# Designing a minibinder against an SCP2 domain-containing protein

The target is an SCP2 domain-containing protein from Actinomycetota, and the sequence shown may be just one domain of it.

Target sequence: MSKWLSQEWLDETRKMAEGQPDRPGASARMQYVVTGAPDGDIEYYWVLENGKILESQLGRLDDAEVTLTTGYDDAMKIQKGELDANAAFMQGKVKVTGNMAKVMSLLPITNSPEYKQLQAEISAITEF

The starting binder is a helical miniprotein of 64 residues: SLEDMTIEELLELAYELMKREDGDEEAIEVLRYALRKSDNPFDIEVLEYFLKFVEDRAARRANQ

Backbone model:
């Protein structure tokens, strides 16, 4: 069990994601911001290359192509599988600044059976 | 004009149309145009996924 959005959790989930299919063209430098967490806003980033997470770190990515900002409660629902990530994006619950097309390019991935199985596995090891 | 827009710009336009209560049908038309314009397999996959999502949502709204 890893605490949600800790560096340990980011490291563990990146390792769990190594088994995901290659996705040529799904490459992005992505900043995440979770607002309203109990101890303040949480910033972390991913560096994606062809569907694989090369880096997953707390903090800011200087050259992020896109920033995704989500409230704590909605982010938790997404992580638990209670709110579909693509639906949240389409409803405007995820604020996107920067290269919107990069986020849109990930929608087929986040809807895939492989990704949904991964999300269930991650949720099972997450301490909320 | 749509002819001058990149696939990225067309995707962003469709997303903005979807945020409107009455924008789903226009978003669908924009996405269908982008598919006719596109010959890149990656872009086609993204556009088809997004188009299906919007079409399914529009159908659900029509049934309520």
């Amino acid at each position: 069990m890893s605490k949600w959005l800790s560096q340990e959790w980011l490291d563990e989930t990146r390792k769990m994601a190594e088994g995901q299919p290659d996705r040529p063209g799904a490459s992005a430098r992505m900043q995440y911001v979770v607002t309203g967490a109990p101890d303040g806003d949480i910033e972390y980033y991913w560096v994606l290359e062809n569907g694989k997470i090369l880096e997953s770190q707390l903090g800011r990515l200087d050259d992020a192509e896109v920033t995704l900002t989500t409230g704590y409660d909605d982010a938790m629902k997404i992580q638990k599988g209670e709110l579909d990530a693509n639906a949240a994006f389409m409803q405007g619950k995820v604020k996107v600044t920067g290269n919107m097309a990069k986020v849109m390019s990930l929608l087929p991935i986040t809807n895939s059976p492989e990704y949904k199985q991964l999300q269930a596995e991650i949720s099972a090891i997450t301490e909320f | 004009s749509l002819e001058d827009m990149t696939i990225e710009e067309l995707l962003e336009l469709a997303y903005e149309l979807m945020k409107r209560e009455d924008g789903d049908e226009e978003a669908i038309e924009v996405l269908r145009y982008a598919l006719r314009k596109s010959d890149n397999p990656f872009d086609i996959e993204v556009l088809e996924y997004f188009l299906k999502f919007v079409e399914d949502r529009a159908a659900r709204r029509a049934n309520q």

The site on the target is mostly helical, taking in parts of the stretches from Asn86 to Gly92 and Asn99 to Asn111, along with a loop from Arg23 to Ala26. All structures and binding changes here are computed predictions, not measurements. Each trial makes several swaps in the current lead, the best binder so far.

1. Leu11 to Phe, Tyr15 to Trp and Phe42 to Leu give a variant predicted to bind about as tightly as the starting design. Neither binder can be placed reliably on the target, so there are no contacts to interpret. The starting design remains the current lead.

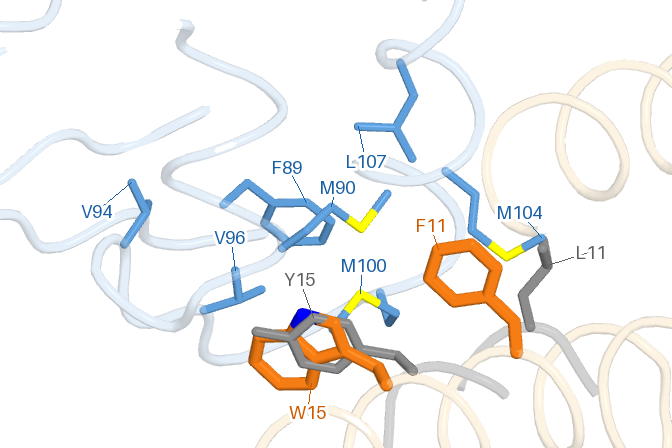
Tyr15 to Trp and Leu11 to Phe, with old side chains in gray, new ones in orange, and target residues including Phe89, Met90 and Met104 in blue. Here and below, any dashes link polar atoms that lie close in one sampled model; only those that persist from model to model count as bonds in the text.

2. After Phe42 to Leu, Val46 to Thr and Phe53 to Met, the binder is expected to bind far more tightly. It now has a well-defined position, with its third helix along the site. Leu42 rests against target Gly25 and Ser105, Thr46 against target Met104 and Ser105, and Met53 against target Met90. Shedding bulky rings may let the helix settle, though no swap is isolated, and Leu42 was also present in trial 1. All three swaps carry forward.

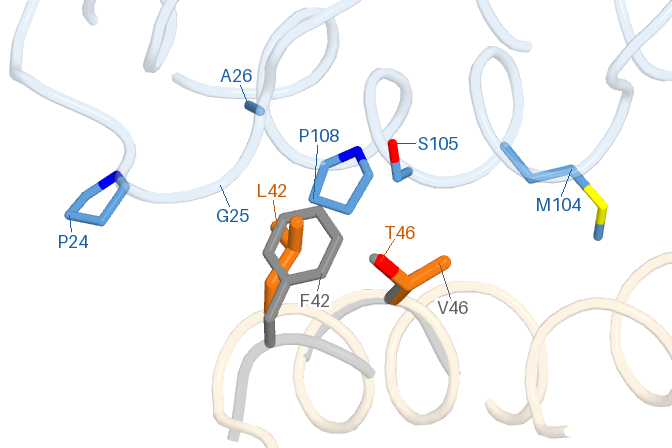
Phe42 to Leu and Val46 to Thr, with target Gly25, Met104 and Ser105.

3. With Glu8 to Asp, Glu45 to Met and Tyr49 to Phe, the modelled variant seems to bind less strongly than the current lead. Asp8 still meets target Ala101, but Met45 only grazes target Pro108, where glutamate lay snugly. Phe49 lacks tyrosine's hydroxyl and loses its hydrogen bond to target Asn86, a plausible part of the cost. The swaps are dropped.

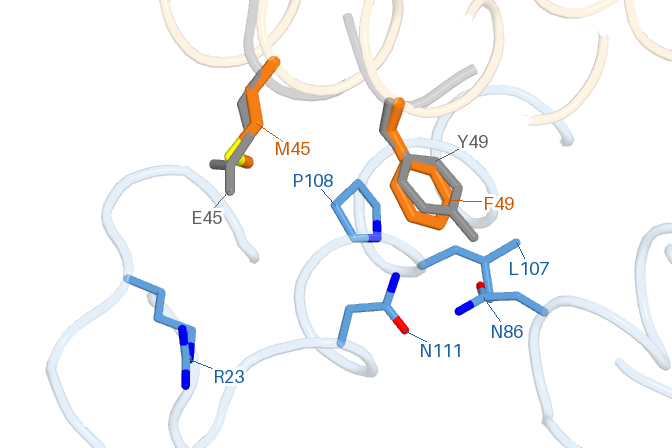
Tyr49 to Phe and Glu45 to Met, with target Asn86, Leu107, Pro108 and Asn111.

4. Ile28 to Val, Tyr49 to His and Val54 to Ala make predicted binding stronger. His49 gives up tyrosine's contacts with target Leu107 and Asn111, but keeps the hydrogen bond to target Asn86 and the contact with target Pro108. Binder Met53 now reaches that asparagine too, so the smaller polar ring may allow a better fit. Positions 28 and 54 have no lasting target contact, though they could act indirectly. This variant becomes the current lead.

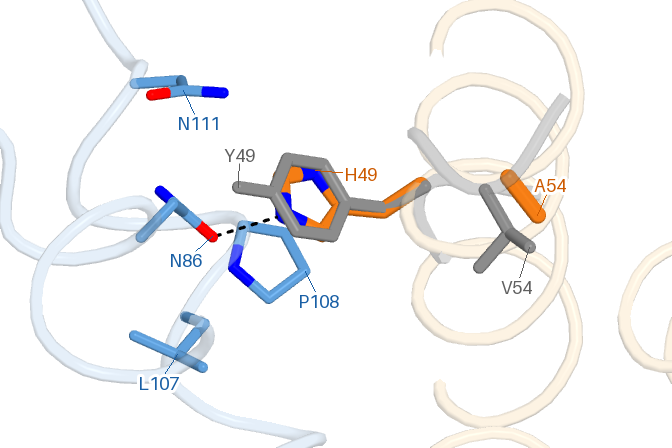
Tyr49 to His and Val54 to Ala, with target Asn86, Leu107, Pro108 and Asn111.

5. Taken together, Thr46 to Val, His49 to Phe and Arg61 to Ala leave modelled binding far weaker. Val46 loses target Met104, and Phe49 gains target Leu107 and Asn111 but cannot hydrogen-bond to target Asn86. Position 61 stays out of the interface. Binder Glu45, Phe50 and Met53 also lose target Pro108, Phe89 and Asn86, respectively. A new hydrogen bond from binder Glu12 to the backbone of target Ala101 apparently cannot compensate. The current lead stands.

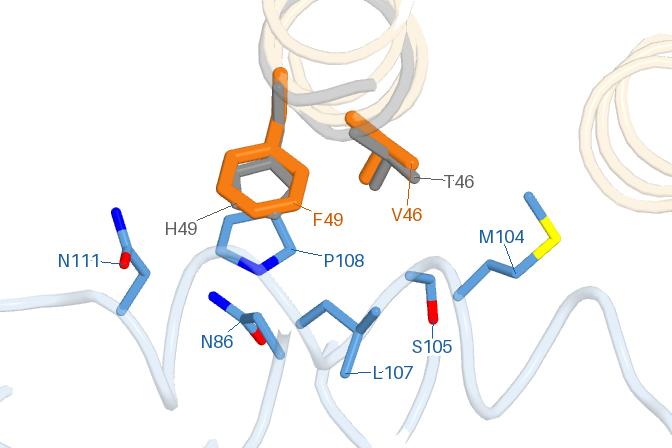
His49 to Phe and Thr46 to Val, with target Asn86, Met104, Ser105 and Pro108.

6. After Leu11 to Phe, Leu42 to Asp and Glu45 to Ala, the binder is predicted to bind far more loosely. Its placement becomes uncertain, so only the old contacts offer clues. Phenylalanine may crowd target Met104 where Leu11 fitted, aspartate puts a charge where Leu42 met target Gly25 and Ser105, and alanine offers target Pro108 little surface. None is kept.

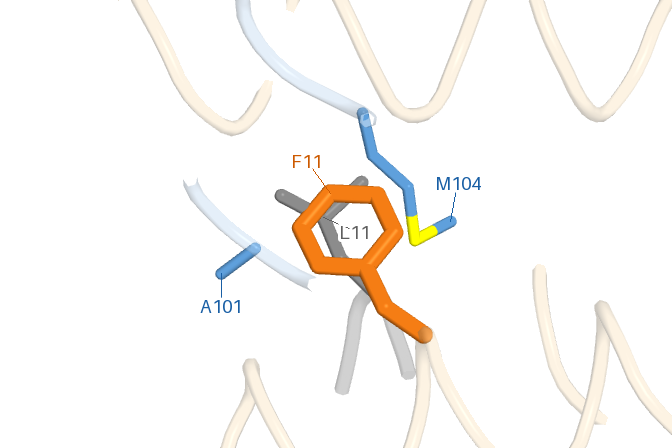
Leu11 to Phe, with target Ala101 and Met104.

7. With Glu8 to Asp, Leu42 to Met and Phe50 to Leu, predicted binding seems much weaker than the current lead's. Asp8 keeps target Ala101, Met42 trades target Ser105 for Ala26, and binder His49 gains target Asn111. Phe50 had lain against a hydrophobic patch of target Phe89, Met104 and Leu107, whereas Leu50 reaches only the methionine. That lost coverage is a plausible cause, and the variant is set aside.

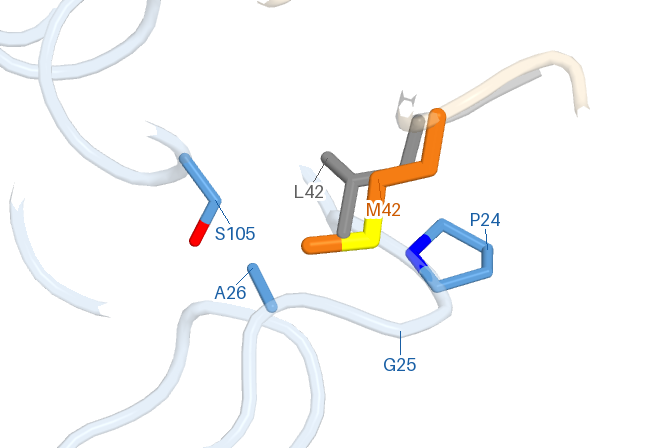
Leu42 to Met, with target Pro24, Gly25, Ala26 and Ser105.

8. Leu42 to Gln, Glu45 to Ala and Thr46 to Ser make computed binding far weaker. Gln42 hydrogen-bonds to the backbone of target Pro24 but gives up leucine's packing. The shortened Ala45 and Ser46 merely brush the target surface around Met104, Ser105 and Pro108. A new hydrogen bond appears to be a poor exchange for a close fit here, and the current lead is unchanged.

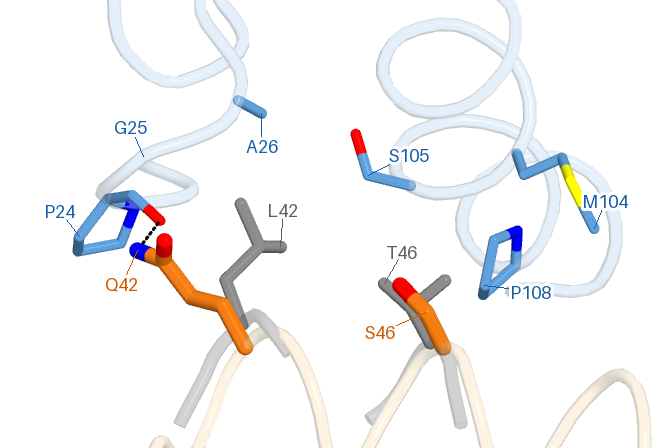
Leu42 to Gln and Thr46 to Ser, with target Pro24, Gly25, Met104 and Ser105.

9. Glu8 to Trp, Leu42 to Arg and Phe50 to Met give a variant expected to bind far less tightly than the current lead. No dependable arrangement emerges. Tryptophan adds bulk beside target Ala101, arginine brings length and charge to the spot by target Gly25, and methionine leaves the hydrophobic patch without the binder's ring. Any of these could contribute, and all are discarded.

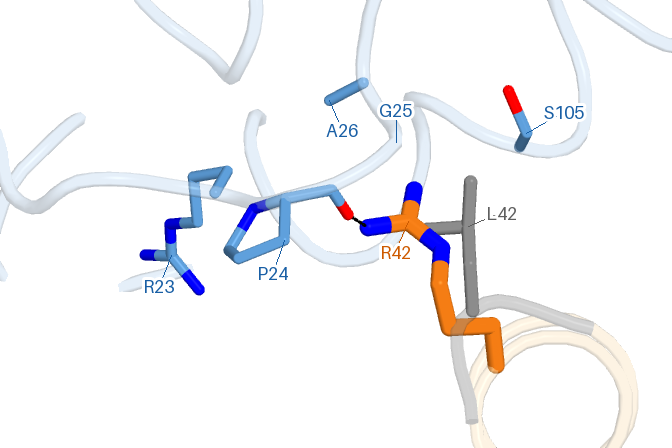
Leu42 to Arg, with target Arg23, Pro24, Gly25 and Ser105.

10. After Tyr15 to His, Glu45 to Asp and Phe50 to Ala, the binder is predicted to bind much more loosely. In the current lead, Tyr15 on the first helix covers target Phe89, Met90, Met100 and Met104, sharing the hydrophobic patch with binder Phe50. Shrinking both aromatic residues probably leaves that surface poorly covered, and Asp45 may fall short of target Pro108. The variant has no clear position on the target and is dropped.

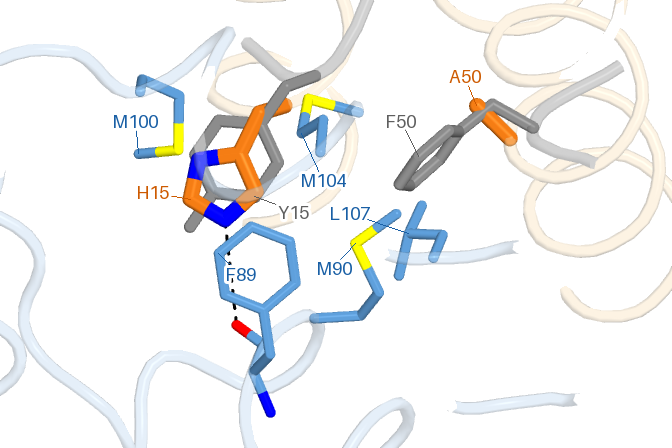
Tyr15 to His and Phe50 to Ala, with target Phe89, Met90, Met100, Met104 and Leu107.

11. With Leu11 to Asp, Glu12 to Lys and Tyr15 to Gly, the modelled variant seems to bind far less strongly. It cannot be placed with confidence. The swaps put a charge where Leu11 met target Met104, reverse a charge beside target Met100 and remove the tyrosine ring. The first helix probably loses much of its nonpolar binding face, and glycine may also destabilize it. The current lead stays.

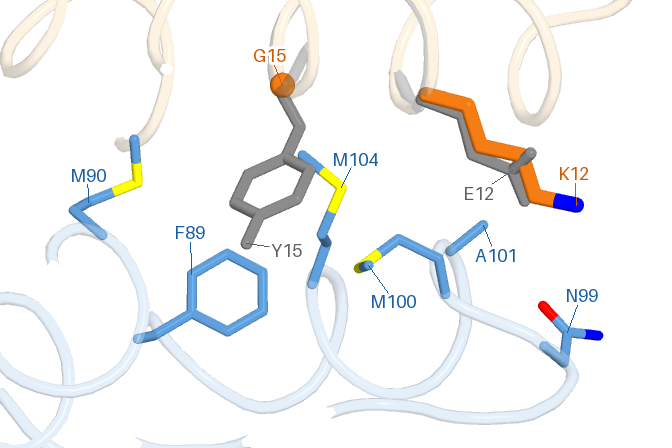
Tyr15 to Gly and Glu12 to Lys, overlaid on the earlier design's pose, with target Phe89, Met90, Met100 and Met104.

12. Glu8 to Asp, Lys19 to Arg and Ala34 to Gly make predicted binding stronger. Lys19 had no stable partner on the target, whereas Arg19 lies against target Met90 and hydrogen-bonds to its backbone. Asp8 keeps target Ala101, and position 34 remains outside the interface. Arginine's reach and hydrogen-bond donors offer the likeliest explanation, although that swap is not tested alone. All three enter the current lead.

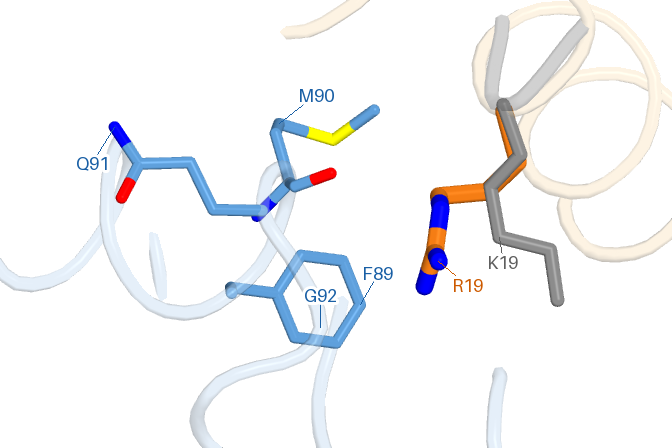
Lys19 to Arg, with target Phe89, Met90, Gln91 and Gly92.

13. Taken together, Glu12 to Arg, Leu42 to Asp and Phe50 to Met are expected to weaken binding greatly. Placement is unreliable, as it was with Asp42 in trial 6 and Met50 in trial 9. Losing the packing of Leu42 and Phe50 could suffice, so the effect of replacing Glu12 beside target Met100 is unresolved. The swaps are not retained.

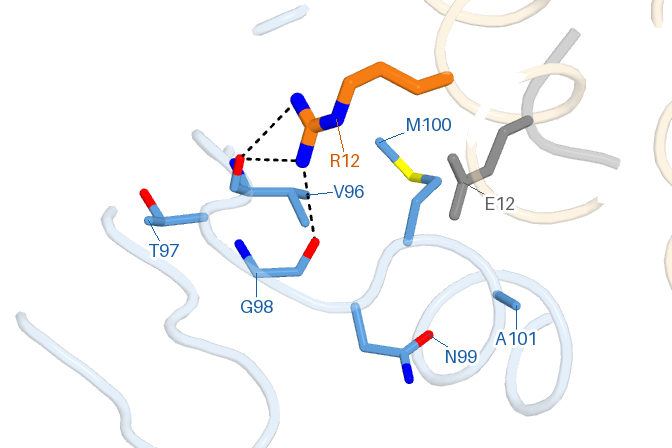
Glu12 to Arg, with target Asn99, Met100 and Ala101.

14. After Glu9 to Asp, Thr46 to Val and His49 to Tyr, the binder is predicted to bind more loosely. Position 9 makes no persistent contact. Tyr49 keeps the hydrogen bond to target Asn86 and adds target Leu107 and Asn111, but Val46 again loses target Met104. Binder Leu42 also parts from target Gly25 and Ser105, and binder Glu45 from target Pro108. The third helix appears less well seated despite the larger ring's wider reach, and the current lead holds.

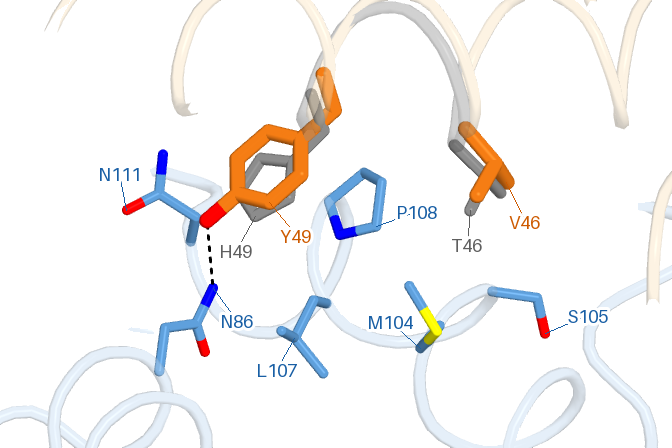
His49 to Tyr and Thr46 to Val, with target Asn86, Met104, Ser105 and Pro108.

15. With Glu12 to Arg, Tyr15 to Lys and Phe50 to Tyr, computed binding seems far weaker than the current lead's. The variant finds no definite position. Lysine removes both the ring of Tyr15 and the hydrogen bond it makes, in the current lead, to the backbone of target Phe89. Tyr50 may push a hydroxyl into nonpolar surroundings, while the role of Arg12 remains unclear. Nothing carries forward.

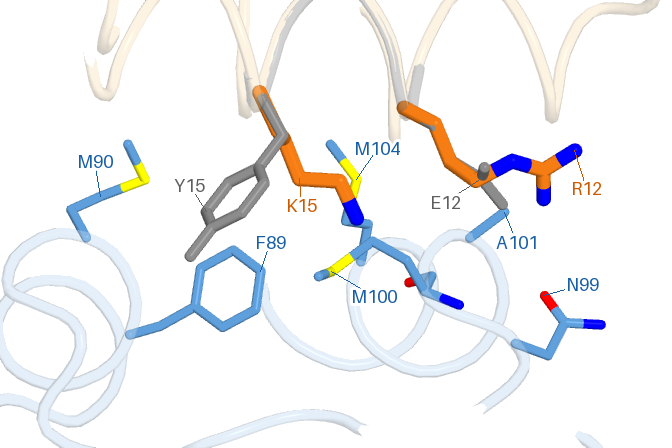
Tyr15 to Lys and Glu12 to Arg, overlaid on the earlier design's pose, with target Phe89, Met90, Met100 and Met104.

16. Tyr15 to Leu, His49 to Phe and Phe50 to Ile make predicted binding far weaker. Leu15 touches the same residues as tyrosine but loses the hydrogen bond to target Phe89, whose backbone now bonds to binder Arg19. Phe49 loses the bond to target Asn86, and Ile50 retains only target Met104. Binder Leu42, Thr46 and Met53 also shed contacts, suggesting that hydrophobicity cannot replace shape and well-placed polar groups. The swaps are dropped.

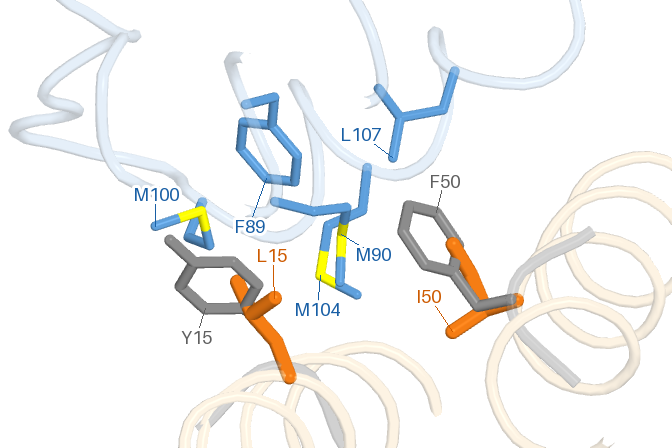
Tyr15 to Leu and Phe50 to Ile, with target Phe89, Met90, Met100, Met104 and Leu107.

The best design comes from trial 12 and includes the swaps of trials 2 and 4. It has a confidently modelled interface and is predicted to bind far more tightly than the starting design.

Final sequence: SLEDMTIDELLELAYELMRREDGDEEAVEVLRYGLRKSDNPLDIETLEHFLKMAEDRAARRANQ

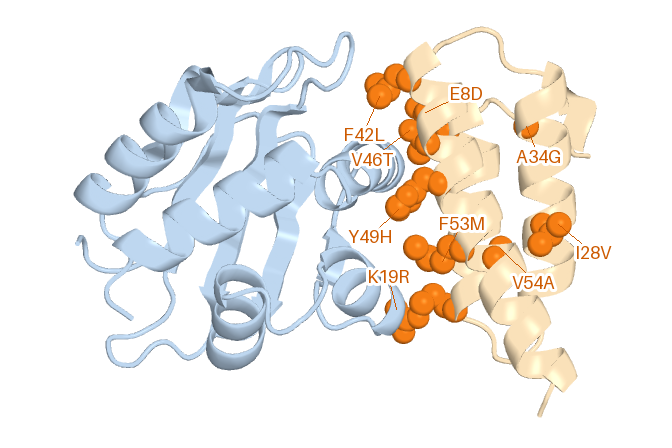
The final complex, with the target in pale blue, the binder in pale orange and side chains that differ from the start as orange spheres.

The predictions favor a binder whose first and third helices cover the target's Phe89, Met90, Met100, Met104 and Leu107. Because swaps came in groups, the preference at each position is an inference. At the center, the binder appears to need the rings of Tyr15, which also bonds to the target backbone, and Phe50, flanked by nonpolar Leu11, Met18 and Met53. Along the third helix, the favored residues are Leu42 by the target's loop, Thr46 against target Met104 and Ser105, Glu45 reaching target Pro108, and a compact His49 hydrogen-bonded to target Asn86. At the edges, binder Arg19 bonds to the backbone of target Met90, while Asp8 and Glu12 meet target Ala101 and Met100.

The predictions disfavor designs that shrink the rings at binder positions 15 and 50, put charge at 11 or 42, shorten 45, replace Thr46, or place a ring that cannot hydrogen-bond at 49.